# Reshaping a minibinder for the UNC5D ZU5 domain

Our target was the ZU5 domain of the rat netrin receptor UNC5D.

Target sequence: LRTTGVFGHLGGRLVMPNTGVSLLIPHGAIPEENSWEIYMSINQGEPSLQSDGSEVLLSPEVTCGPPDMLVTTPFALTIPHCADVSSEHWNIHLKKRTQQGKWEEVMSVEDESTSCYCLLDPFACHVLLDSFGTYALTGEP

Starting minibinder: GRLLSDNAKEFRIDGWTYIADKKGDRIFLISVREGESPSNAEIVEVTRDTLRDMGFSEKRISQYFSASAEEKFEMLSKQLHLLAAAQ

Backbone model:
């Protein structure tokens, strides 16, 4: 699945219909006089996530691009998750895919000391990011 | 983090809920229209354009970015309080 949109200085929201995935480009993130075609895709290929023990994939694997776009302030990526956070405690992690195809942790959603901001809702996680790439959520109960 | 900080402050202005939140040295603004799902929240790190949209003068914006994180949070909270009270 893939969607695109063109965004300028005023920003906007790019929504992938019927997925729960969206990207918020805030006002001012793109300099005046600039315009970018931004895309999102859900990777339907074989996941390369390495799972140790009880950790499981909780979300689609989402790619934001183009990889060379520079923004002046973080953008927000909203990713749906399937953890039942209302009845269970979950340790949720944001992972980013490297060029080698491995998944590395960007942050633990519960870690108050991380530099990345996130907000966990019952059905989605909102994360503020300063670089495009391929992201996913994992977790353990 | 996962959840709002203990110091987060909530304001209701013209049918919107705004939450000001400080995490470390960084200040965030969360907004959602009343009655909408939290999954529709708009989350930004506060910028010059954010402050202009809230009615800050350029002088106050410069003061904001020169201020400590605690002072930034207090300036933002005061402005949101004033906007809420003006309803």
């Amino acid at each position: 699945l893939r969607t695109t949109g063109v965004f300028g200085h005023l920003g906007g929201r790019l929504v992938m219909p019927n997925t729960g995935v969206s990207l918020l480009i805030p006002h001012g993130a793109i300099p005046e006089e600039n315009s970018w075609e931004i895309y999102m895709s859900i990777n339907q290929g074989e996941p390369s996530l390495q799972s140790d023990g009880s950790e499981v994939l909780l979300s689609p694997e989402v790619t934001c691009g183009p990889p060379d776009m520079l923004v002046t302030t973080p953008f927000a990526l909203t990713i749906p998750h399937c953890a039942d956070v209302s009845s269970e405690h979950w340790n949720i992690h944001l992972k980013k895919r490297t060029q080698q195809g491995k998944w590395e942790e960007v942050m633990s959603v519960e870690d108050e000391s991380t530099s990345c901001y996130c907000l966990l809702d019952p059905f989605a996680c909102h994360v503020l990011l300063d670089s495009f790439g391929t992201y996913a959520l994992t977790g353990e109960p | 983090g996962r959840l709002l900080s203990d110091n987060a402050k909530e304001f209701r202005i013209d049918g919107w809920t705004y939450i000001a939140d400080k995490k470390g040295d960084r200040i965030f603004l969360i907004s959602v229209r009343e009655g909408e799902s939290p999954s529709n929240a708009e989350i930004v790190e506060v910028t010059r354009d954010t402050l202009r949209d809230m009615g800050f003068s350029e002088k106050r914006i410069s003061q904001y970015f020169s201020a400590s994180a605690e002072e930034k949070f207090e300036m933002l909270s005061k402005q949101l309080h004033l906007l809420a009270a003006a309803q």

Every structure and binding effect we will discuss came from prediction, and none was measured.

## Step 1: p.Ala8Ser

The first replacement in the binder was p.Ala8Ser, and computed binding went down. Neither alanine nor serine at this loop position kept a contact with the target, yet the binder docked differently. The contacts did not explain the loss, and the starting sequence remained our working design.

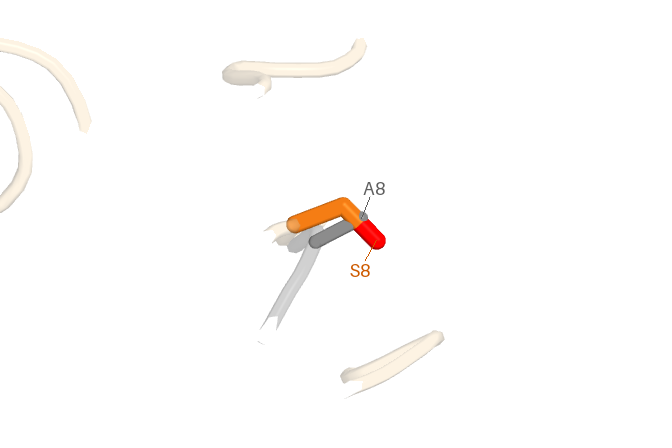
The p.Ala8Ser site, with no target residue near enough to draw; close-ups show old side chains in gray, new ones in orange and target residues in blue. Throughout, dashed lines are the polar contacts of just the one model drawn; the discussion ignores those that don't recur across predictions.

## Step 2: p.Ile30Leu and p.Ser39Tyr

With p.Ile30Leu and p.Ser39Tyr together, computed binding fell sharply. In the binder's third strand, Ile30 had rested against target Leu119, while the backbone of loop residue Ser39 had hydrogen-bonded to target Asp121. The variant could not be placed reliably and was dropped. Either the altered branching at 30 or the bulky ring at 39 may have spoiled the fit.

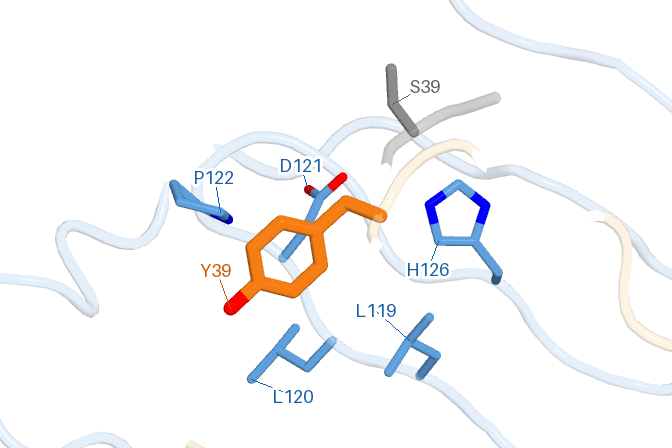
An overlay for p.Ser39Tyr, with target Leu119, Asp121 and His126.

## Step 3: p.Leu3Ser and p.Ser39Asp

The pair p.Leu3Ser and p.Ser39Asp came out about level in the prediction and was not kept. Binder Leu3 had lacked a stable partner, and serine only grazed target Glu112 and Leu119. Binder Asp39 gave up the backbone hydrogen bond and set a negative charge beside target Asp121.

Elsewhere, binder Lys23 gained a salt bridge to target Glu112 and the binder's Asn40 backbone bonded to target Arg13, while binder Val44 left target Pro26. Perhaps the gains and losses cancelled.

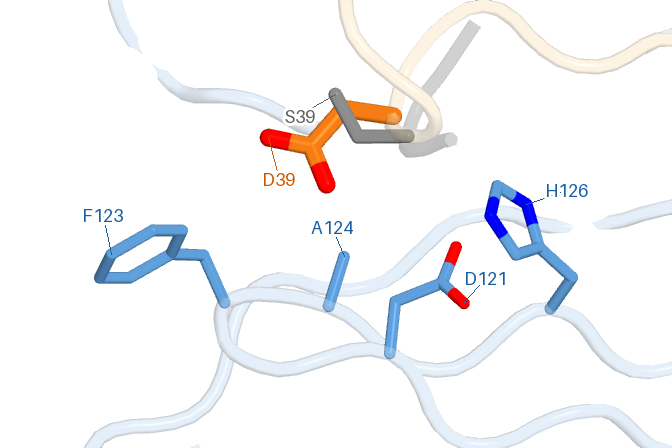
The p.Ser39Asp replacement beside target Asp121, Phe123, Ala124 and His126.

## Step 4: p.Lys23Tyr and p.Glu42Tyr

Next came p.Lys23Tyr and p.Glu42Tyr, and computed binding hardly moved. In the binder's second strand, Tyr23 kept lysine's contact with target Tyr117, lay against target Glu112 and Thr114, and hydrogen-bonded to both and to Asp111, mostly through their backbone. In the fourth strand, Tyr42 leaned on target Leu24 as glutamate had.

Other contacts shifted too, including a lost backbone bond from binder Pro38 to target His126. Notice that a richer network brought no predicted advantage, possibly because those polar groups had to give up water. The working design stayed.

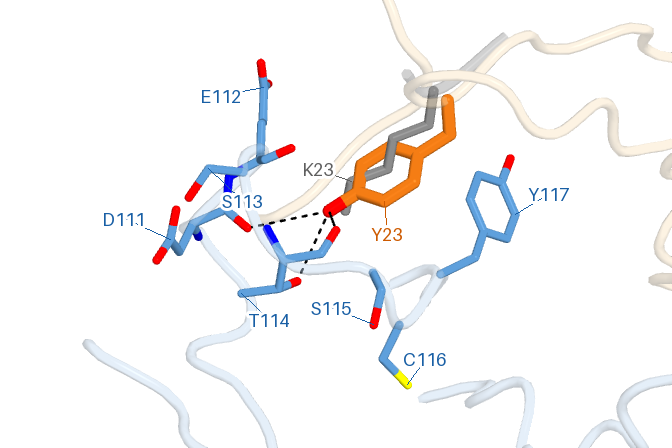
The p.Lys23Tyr replacement along the target stretch from Asp111 to Tyr117.

## Step 5: p.Asp21Met and p.Asp53His

The variant carrying p.Asp21Met and p.Asp53His came out far behind in the prediction and was discarded. Binder Asp21, in the second strand, had touched and hydrogen-bonded to target Tyr117; Asp53, in the binder's first helix, had bonded to target His27. No trustworthy docking emerged afterwards. Methionine is a poor substitute for a carboxylate as a hydrogen-bond acceptor, which may have mattered, but the two effects could not be separated.

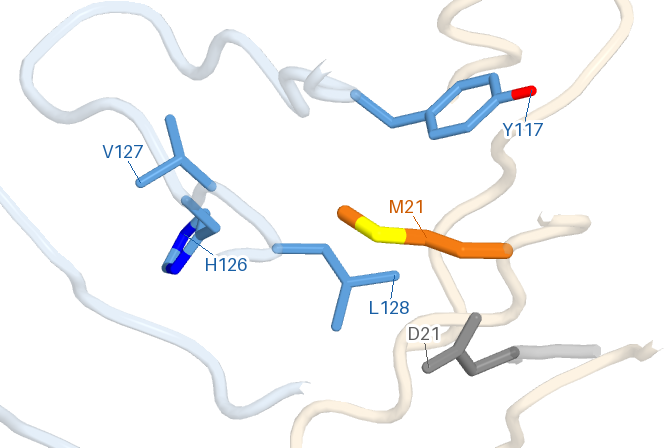
An overlay for p.Asp21Met, with target Tyr117, His126 and Leu128.

## Step 6: p.Ser39Glu and p.Asp53Ser

Combining p.Ser39Glu with p.Asp53Ser left computed binding essentially unchanged. The hydrogen bonds from these binder positions to target Asp121 and His27 disappeared, and neither new residue found a lasting partner. Because the binder also sat differently, the tie said little about what those bonds were worth in the original arrangement. Neither replacement was retained.

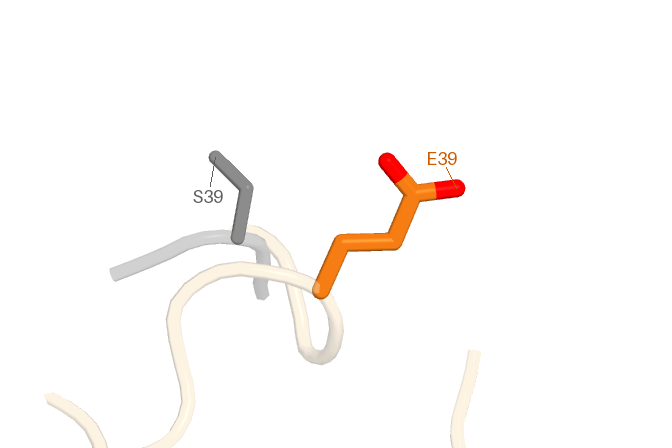
An overlay for p.Ser39Glu, with no target residue within drawing range.

## Step 7: p.Arg26Gln

On its own, p.Arg26Gln sent computed binding down. Arg26 had reached from the binder's third strand to hydrogen-bond with the backbone of target Ser115. Glutamine held on to nothing consistently, and the binder shifted. Arginine's length and charge probably helped to position the strand, and it stayed in the working design.

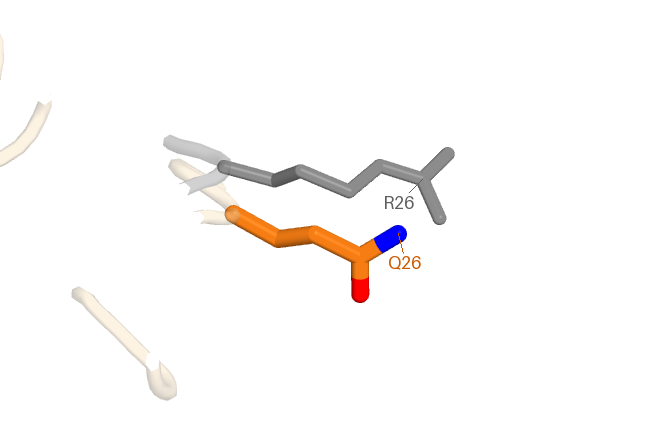
An overlay for p.Arg26Gln, with no target residue close enough to appear.

## Step 8: p.Glu42Asp and p.Ile43Val

With p.Glu42Asp and p.Ile43Val, computed binding went up. Each shortened a side chain in the binder's fourth strand by one carbon. Asp42 kept the contact with target Leu24 and added a salt bridge to target Arg13. Val43 still nestled against target Tyr117, His126 and Leu128, though it no longer reached Leu119.

The charge pair was a plausible source of the gain, but neither replacement was tested alone. Both entered the working design.

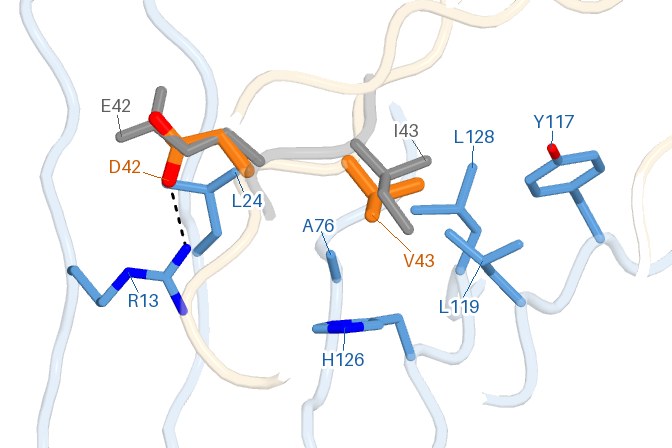
The p.Glu42Asp and p.Ile43Val replacements among target Arg13, Leu24, Tyr117, Leu119, His126 and Leu128.

## Step 9: p.Ile30Tyr and p.Asp53Leu

Against this updated design, p.Ile30Tyr with p.Asp53Leu finished roughly even in the prediction. Binder position 30 lost its hydrophobic contact with target Leu119, and position 53 lost its hydrogen bond to target His27. The binder adopted another orientation, in which neither new side chain stayed engaged. These contacts left the tie unexplained, and the pair was set aside.

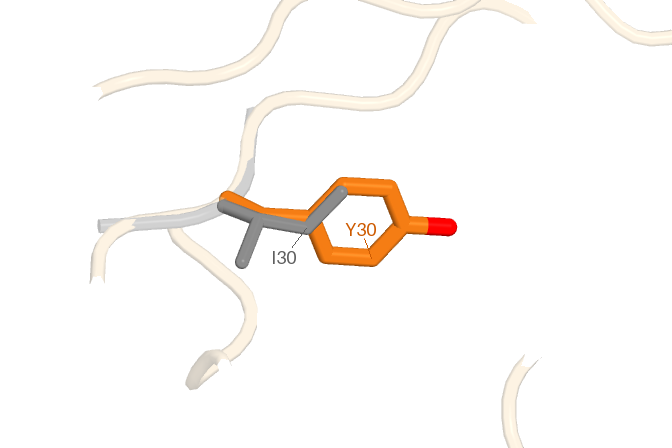
An overlay for p.Ile30Tyr, with no target residue near enough to show.

## Step 10: p.Ser39Asp and p.Phe65Leu

When p.Ser39Asp returned alongside p.Phe65Leu, the variant came out behind in the prediction and was not kept. Binder Ser39 had only brushed target Thr78, Asp121, Ala124 and His126; aspartate lost even that as the binder moved. Position 65, in the binder's second helix, had no persistent contact before or after. Repulsion from target Asp121 may have contributed, although acids at 39 had been tolerated in other pairings.

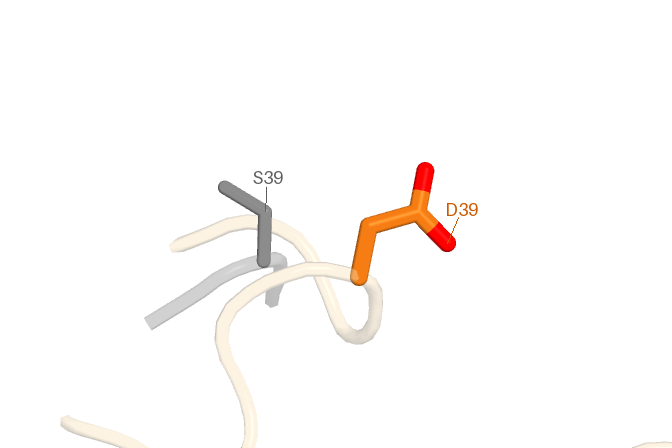
An overlay for p.Ser39Asp, with no target residue in drawing distance.

## Step 11: p.Asp49Tyr and p.His81Gly

The replacements p.Asp49Tyr and p.His81Gly came out ahead in the prediction. In the binder's first helix, Asp49 had lain against target His27 and Gly28 and hydrogen-bonded to that histidine. Tyrosine gave up the bond but covered both residues and extended to target His9. Meanwhile, binder Val44 lost touch with target Pro26.

A broad aromatic ring may suit these histidine-bearing loops. Position 81, in the binder's third helix, showed no sustained contact either way, though an indirect effect remained possible. Both replacements were carried forward.

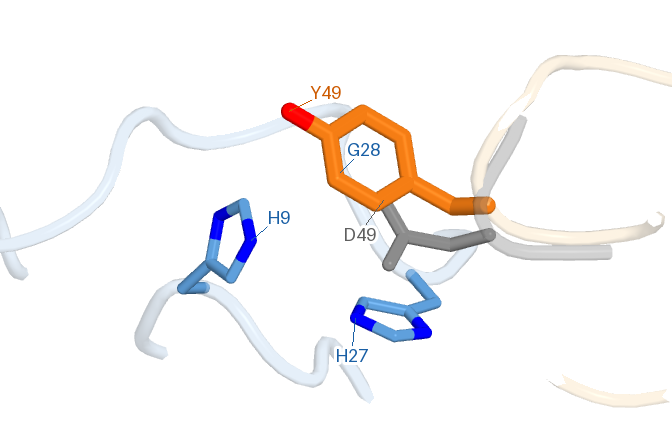
The p.Asp49Tyr replacement with target His9, His27 and Gly28.

## Step 12: p.Ser66Ala

Computed binding held steady with p.Ser66Ala. Neither residue at this position in the binder's second helix engaged the target. At the binder's amino terminus, Gly1 and Arg2 gained backbone hydrogen bonds to target Glu110, and Arg2 formed a salt bridge with target Glu112. Those additions brought no clear predicted benefit, so serine stayed.

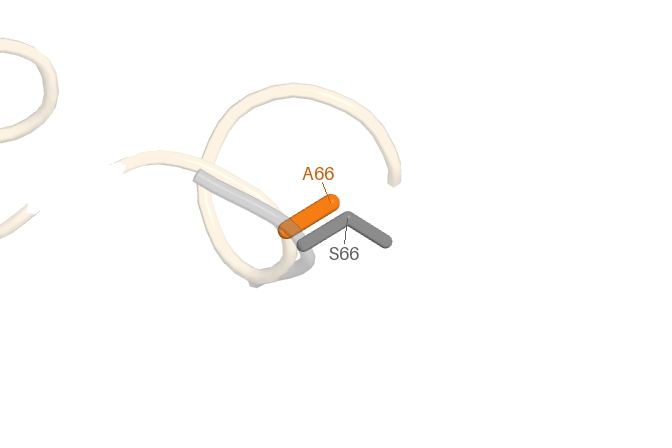
The p.Ser66Ala site, with no target residue close enough to draw.

## Step 13: p.Glu45Tyr and p.Tyr49Ser

After p.Glu45Tyr and p.Tyr49Ser, computed binding went down steeply. Glu45, in the binder's fourth strand, had only skimmed target Pro74 and Leu128, whereas binder Tyr49 had covered target His9, His27 and Gly28. The variant's placement was too uncertain for us to read new contacts. Removing the ring at 49 could have been costly, as could crowding at 45. Neither replacement survived.

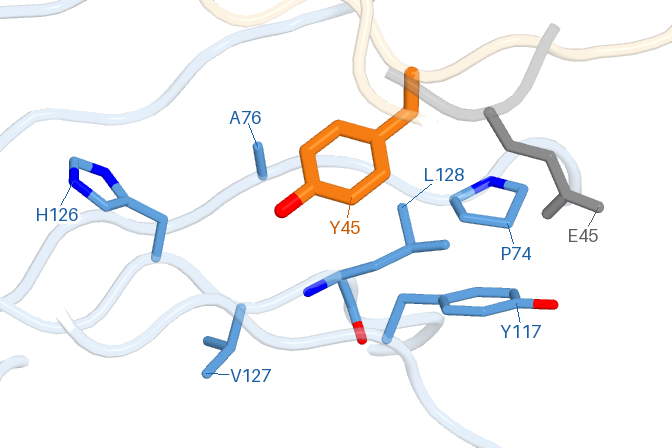
The p.Glu45Tyr replacement near target Pro74, Ala76, Tyr117 and Leu128.

## Step 14: p.Phe28Glu and p.Ala41Gly

Together, p.Phe28Glu and p.Ala41Gly put the variant far behind in the prediction. Phe28, in the binder's third strand, had pressed against target Tyr117 and Leu128, and the backbone of binder loop residue Ala41 had bonded to target Arg13. Both positions disengaged as the binder relocated.

Consider the chemistry: a charge is expensive to bury against a hydrophobic surface, and glycine can loosen a loop. Either might explain the loss, and the working design stood.

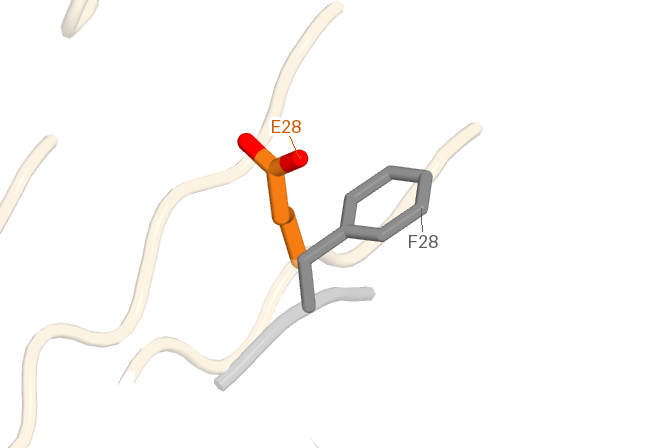
An overlay for p.Phe28Glu, with no target residue near enough to include.

## Step 15: p.Lys23Glu and p.Val43Thr

The combination of p.Lys23Glu and p.Val43Thr brought a large drop in computed binding and was discarded. Binder Lys23 and Val43 had both touched target Tyr117, with valine also meeting target His126 and Leu128. All those contacts vanished in a different docking. Glutamate may have been repelled by the target's acidic Glu110 to Glu112 loop, and threonine's hydroxyl may have been unwelcome on a largely nonpolar patch.

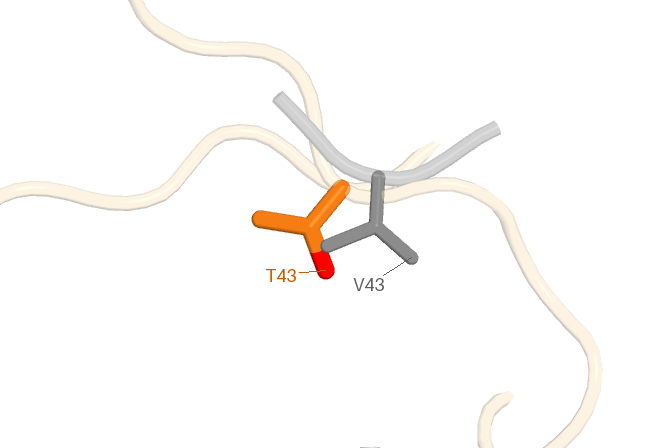
An overlay for p.Val43Thr, with no target residue within range.

## Step 16: p.Leu3Ser

Then p.Leu3Ser appeared by itself, and computed binding rose. In the working design, this binder loop leucine had come to rest on target Val109; serine made only glancing contact with target Leu119. Here we could credit a single replacement, although the contacts did not reveal why it helped. Ser3 joined the working design. Its tie in step 3 had involved both an accompanying replacement and an earlier background, either of which might have masked a benefit.

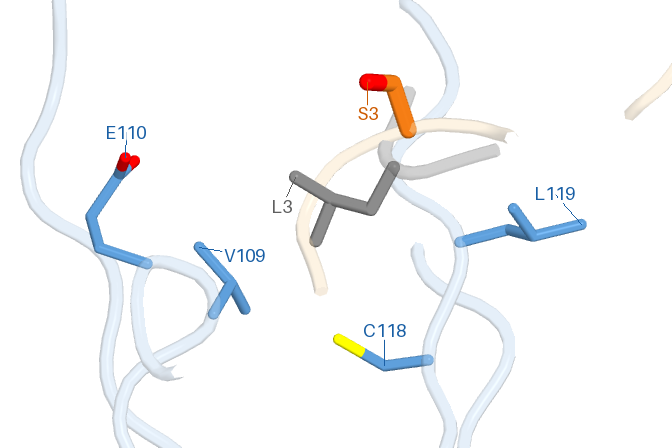
The p.Leu3Ser replacement with target Val109, Glu110, Cys118 and Leu119.

## Step 17: p.Pro38Lys

With p.Pro38Lys, the prediction was about a draw. This binder loop position hydrogen-bonded to target His126 through its backbone both before and after, which probably explains why the side chain could change. Neighboring binder residues Ser37 and Ser39 gained hydrogen bonds to target Asp121 without a net predicted gain, and proline was retained.

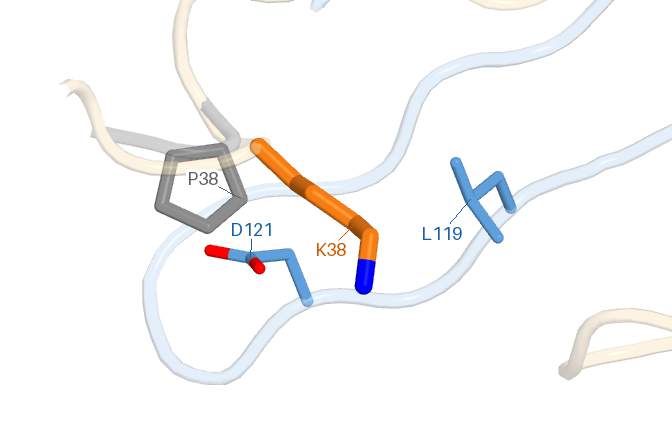
The p.Pro38Lys replacement beside target Leu119 and Asp121.

## Step 18: p.Tyr49Asp and p.Asp53Glu

Pairing p.Tyr49Asp with p.Asp53Glu lowered computed binding. Binder Asp49 still met target His27 and Gly28 but fell short of His9, while binder Glu53 kept the hydrogen bond to target His27 and also leaned against it.

Elsewhere, binder Pro38 and Val44 regained contact with target Asp121 and Pro26, respectively, and binder Asp21 lost its close fit against target Tyr117. The result again suggested, without isolating it, a benefit from the ring at 49. The working design was unchanged.

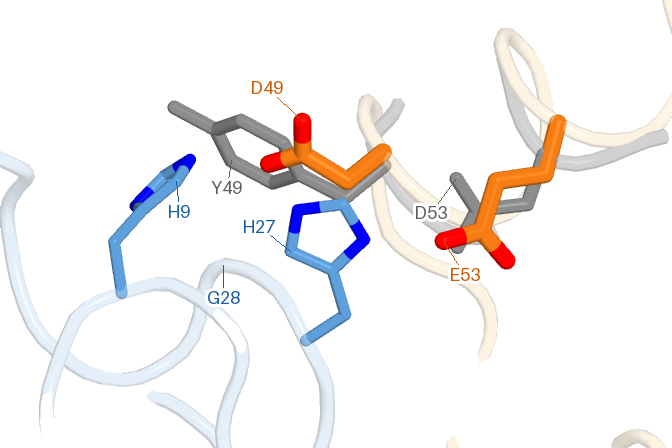
The p.Tyr49Asp and p.Asp53Glu replacements with target His9, His27 and Gly28.

## Step 19: p.Ala41Leu and p.Val43Leu

The pair p.Ala41Leu and p.Val43Leu made little difference to computed binding and was not adopted. Binder Leu41 preserved the backbone bond to target Arg13 and added contact with target His126. Binder Leu43 met target Tyr117, His126 and Leu128, just as valine had. Binder Arg2, Ser3 and Pro38 also picked up contacts. Larger hydrophobic side chains apparently fitted here without offering an advantage.

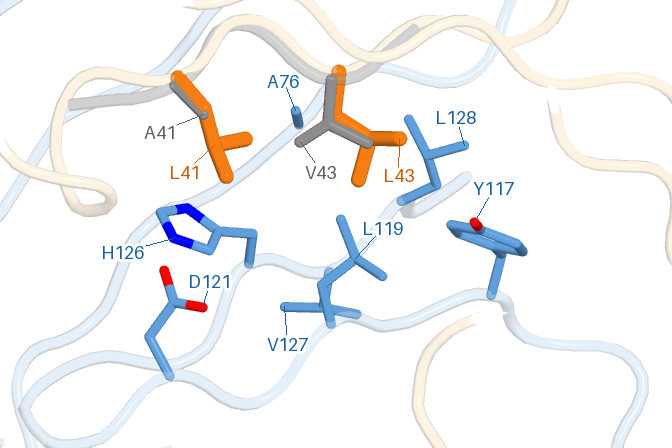
The p.Ala41Leu and p.Val43Leu replacements among target Tyr117, Leu119, Asp121, His126 and Leu128.

## The design with p.Leu3Ser, p.Glu42Asp, p.Ile43Val, p.Asp49Tyr and p.His81Gly

The best design overall was the one reached at step 16. It came out far ahead of the starting minibinder in the prediction, with a confidently modelled interface.

Final sequence: GRSLSDNAKEFRIDGWTYIADKKGDRIFLISVREGESPSNADVVEVTRYTLRDMGFSEKRISQYFSASAEEKFEMLSKQLGLLAAAQ

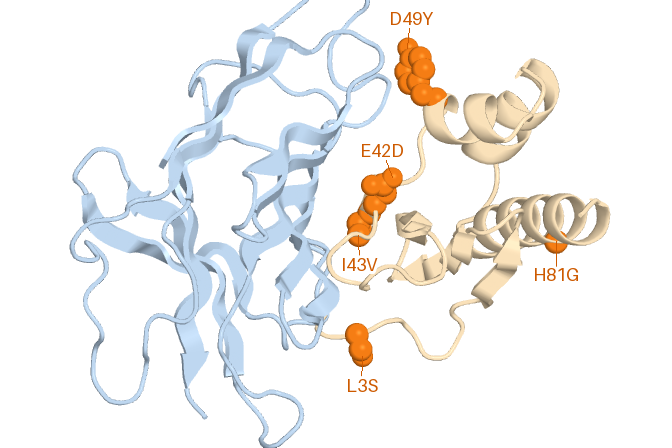
The whole final complex, with the target in pale blue, the binder in pale orange and side chains that differ from the start as orange spheres.

So what did this target want from a binder? At the center, the predictions favored nonpolar side chains over target Tyr117, Leu119, His126 and Leu128. The binder supplied Leu4, Phe28, Ile30 and an aliphatic residue at 43, where valine, isoleucine and leucine all fitted. At target His9, His27 and Gly28, the favored designs offered an aromatic Tyr49, with binder Asp53 hydrogen-bonding to target His27.

Around that center, the predictions favored complementary charges: binder Arg2 with target Glu110, binder Lys23 with target Glu112, and binder Asp42 with target Arg13, although tyrosines at 23 and 42 had been tolerated in the starting design. Binder Arg2 also held target Trp90, Val109 and Leu120. Binder Asp21 and Arg26 hydrogen-bonded to target Tyr117 and Ser115, respectively, while binder positions 38 and 41 bonded through their backbones and accepted some variation.

The predictions argued directly against glutamine at binder position 26 and serine at 8. Less directly, since the evidence came from pairs, they discouraged polar residues at 28 or 43, an acid at 23, methionine at 21, tyrosine at 39 and a small residue in place of Tyr49. Extra contacts alone were a poor guide to whether computed binding would go up.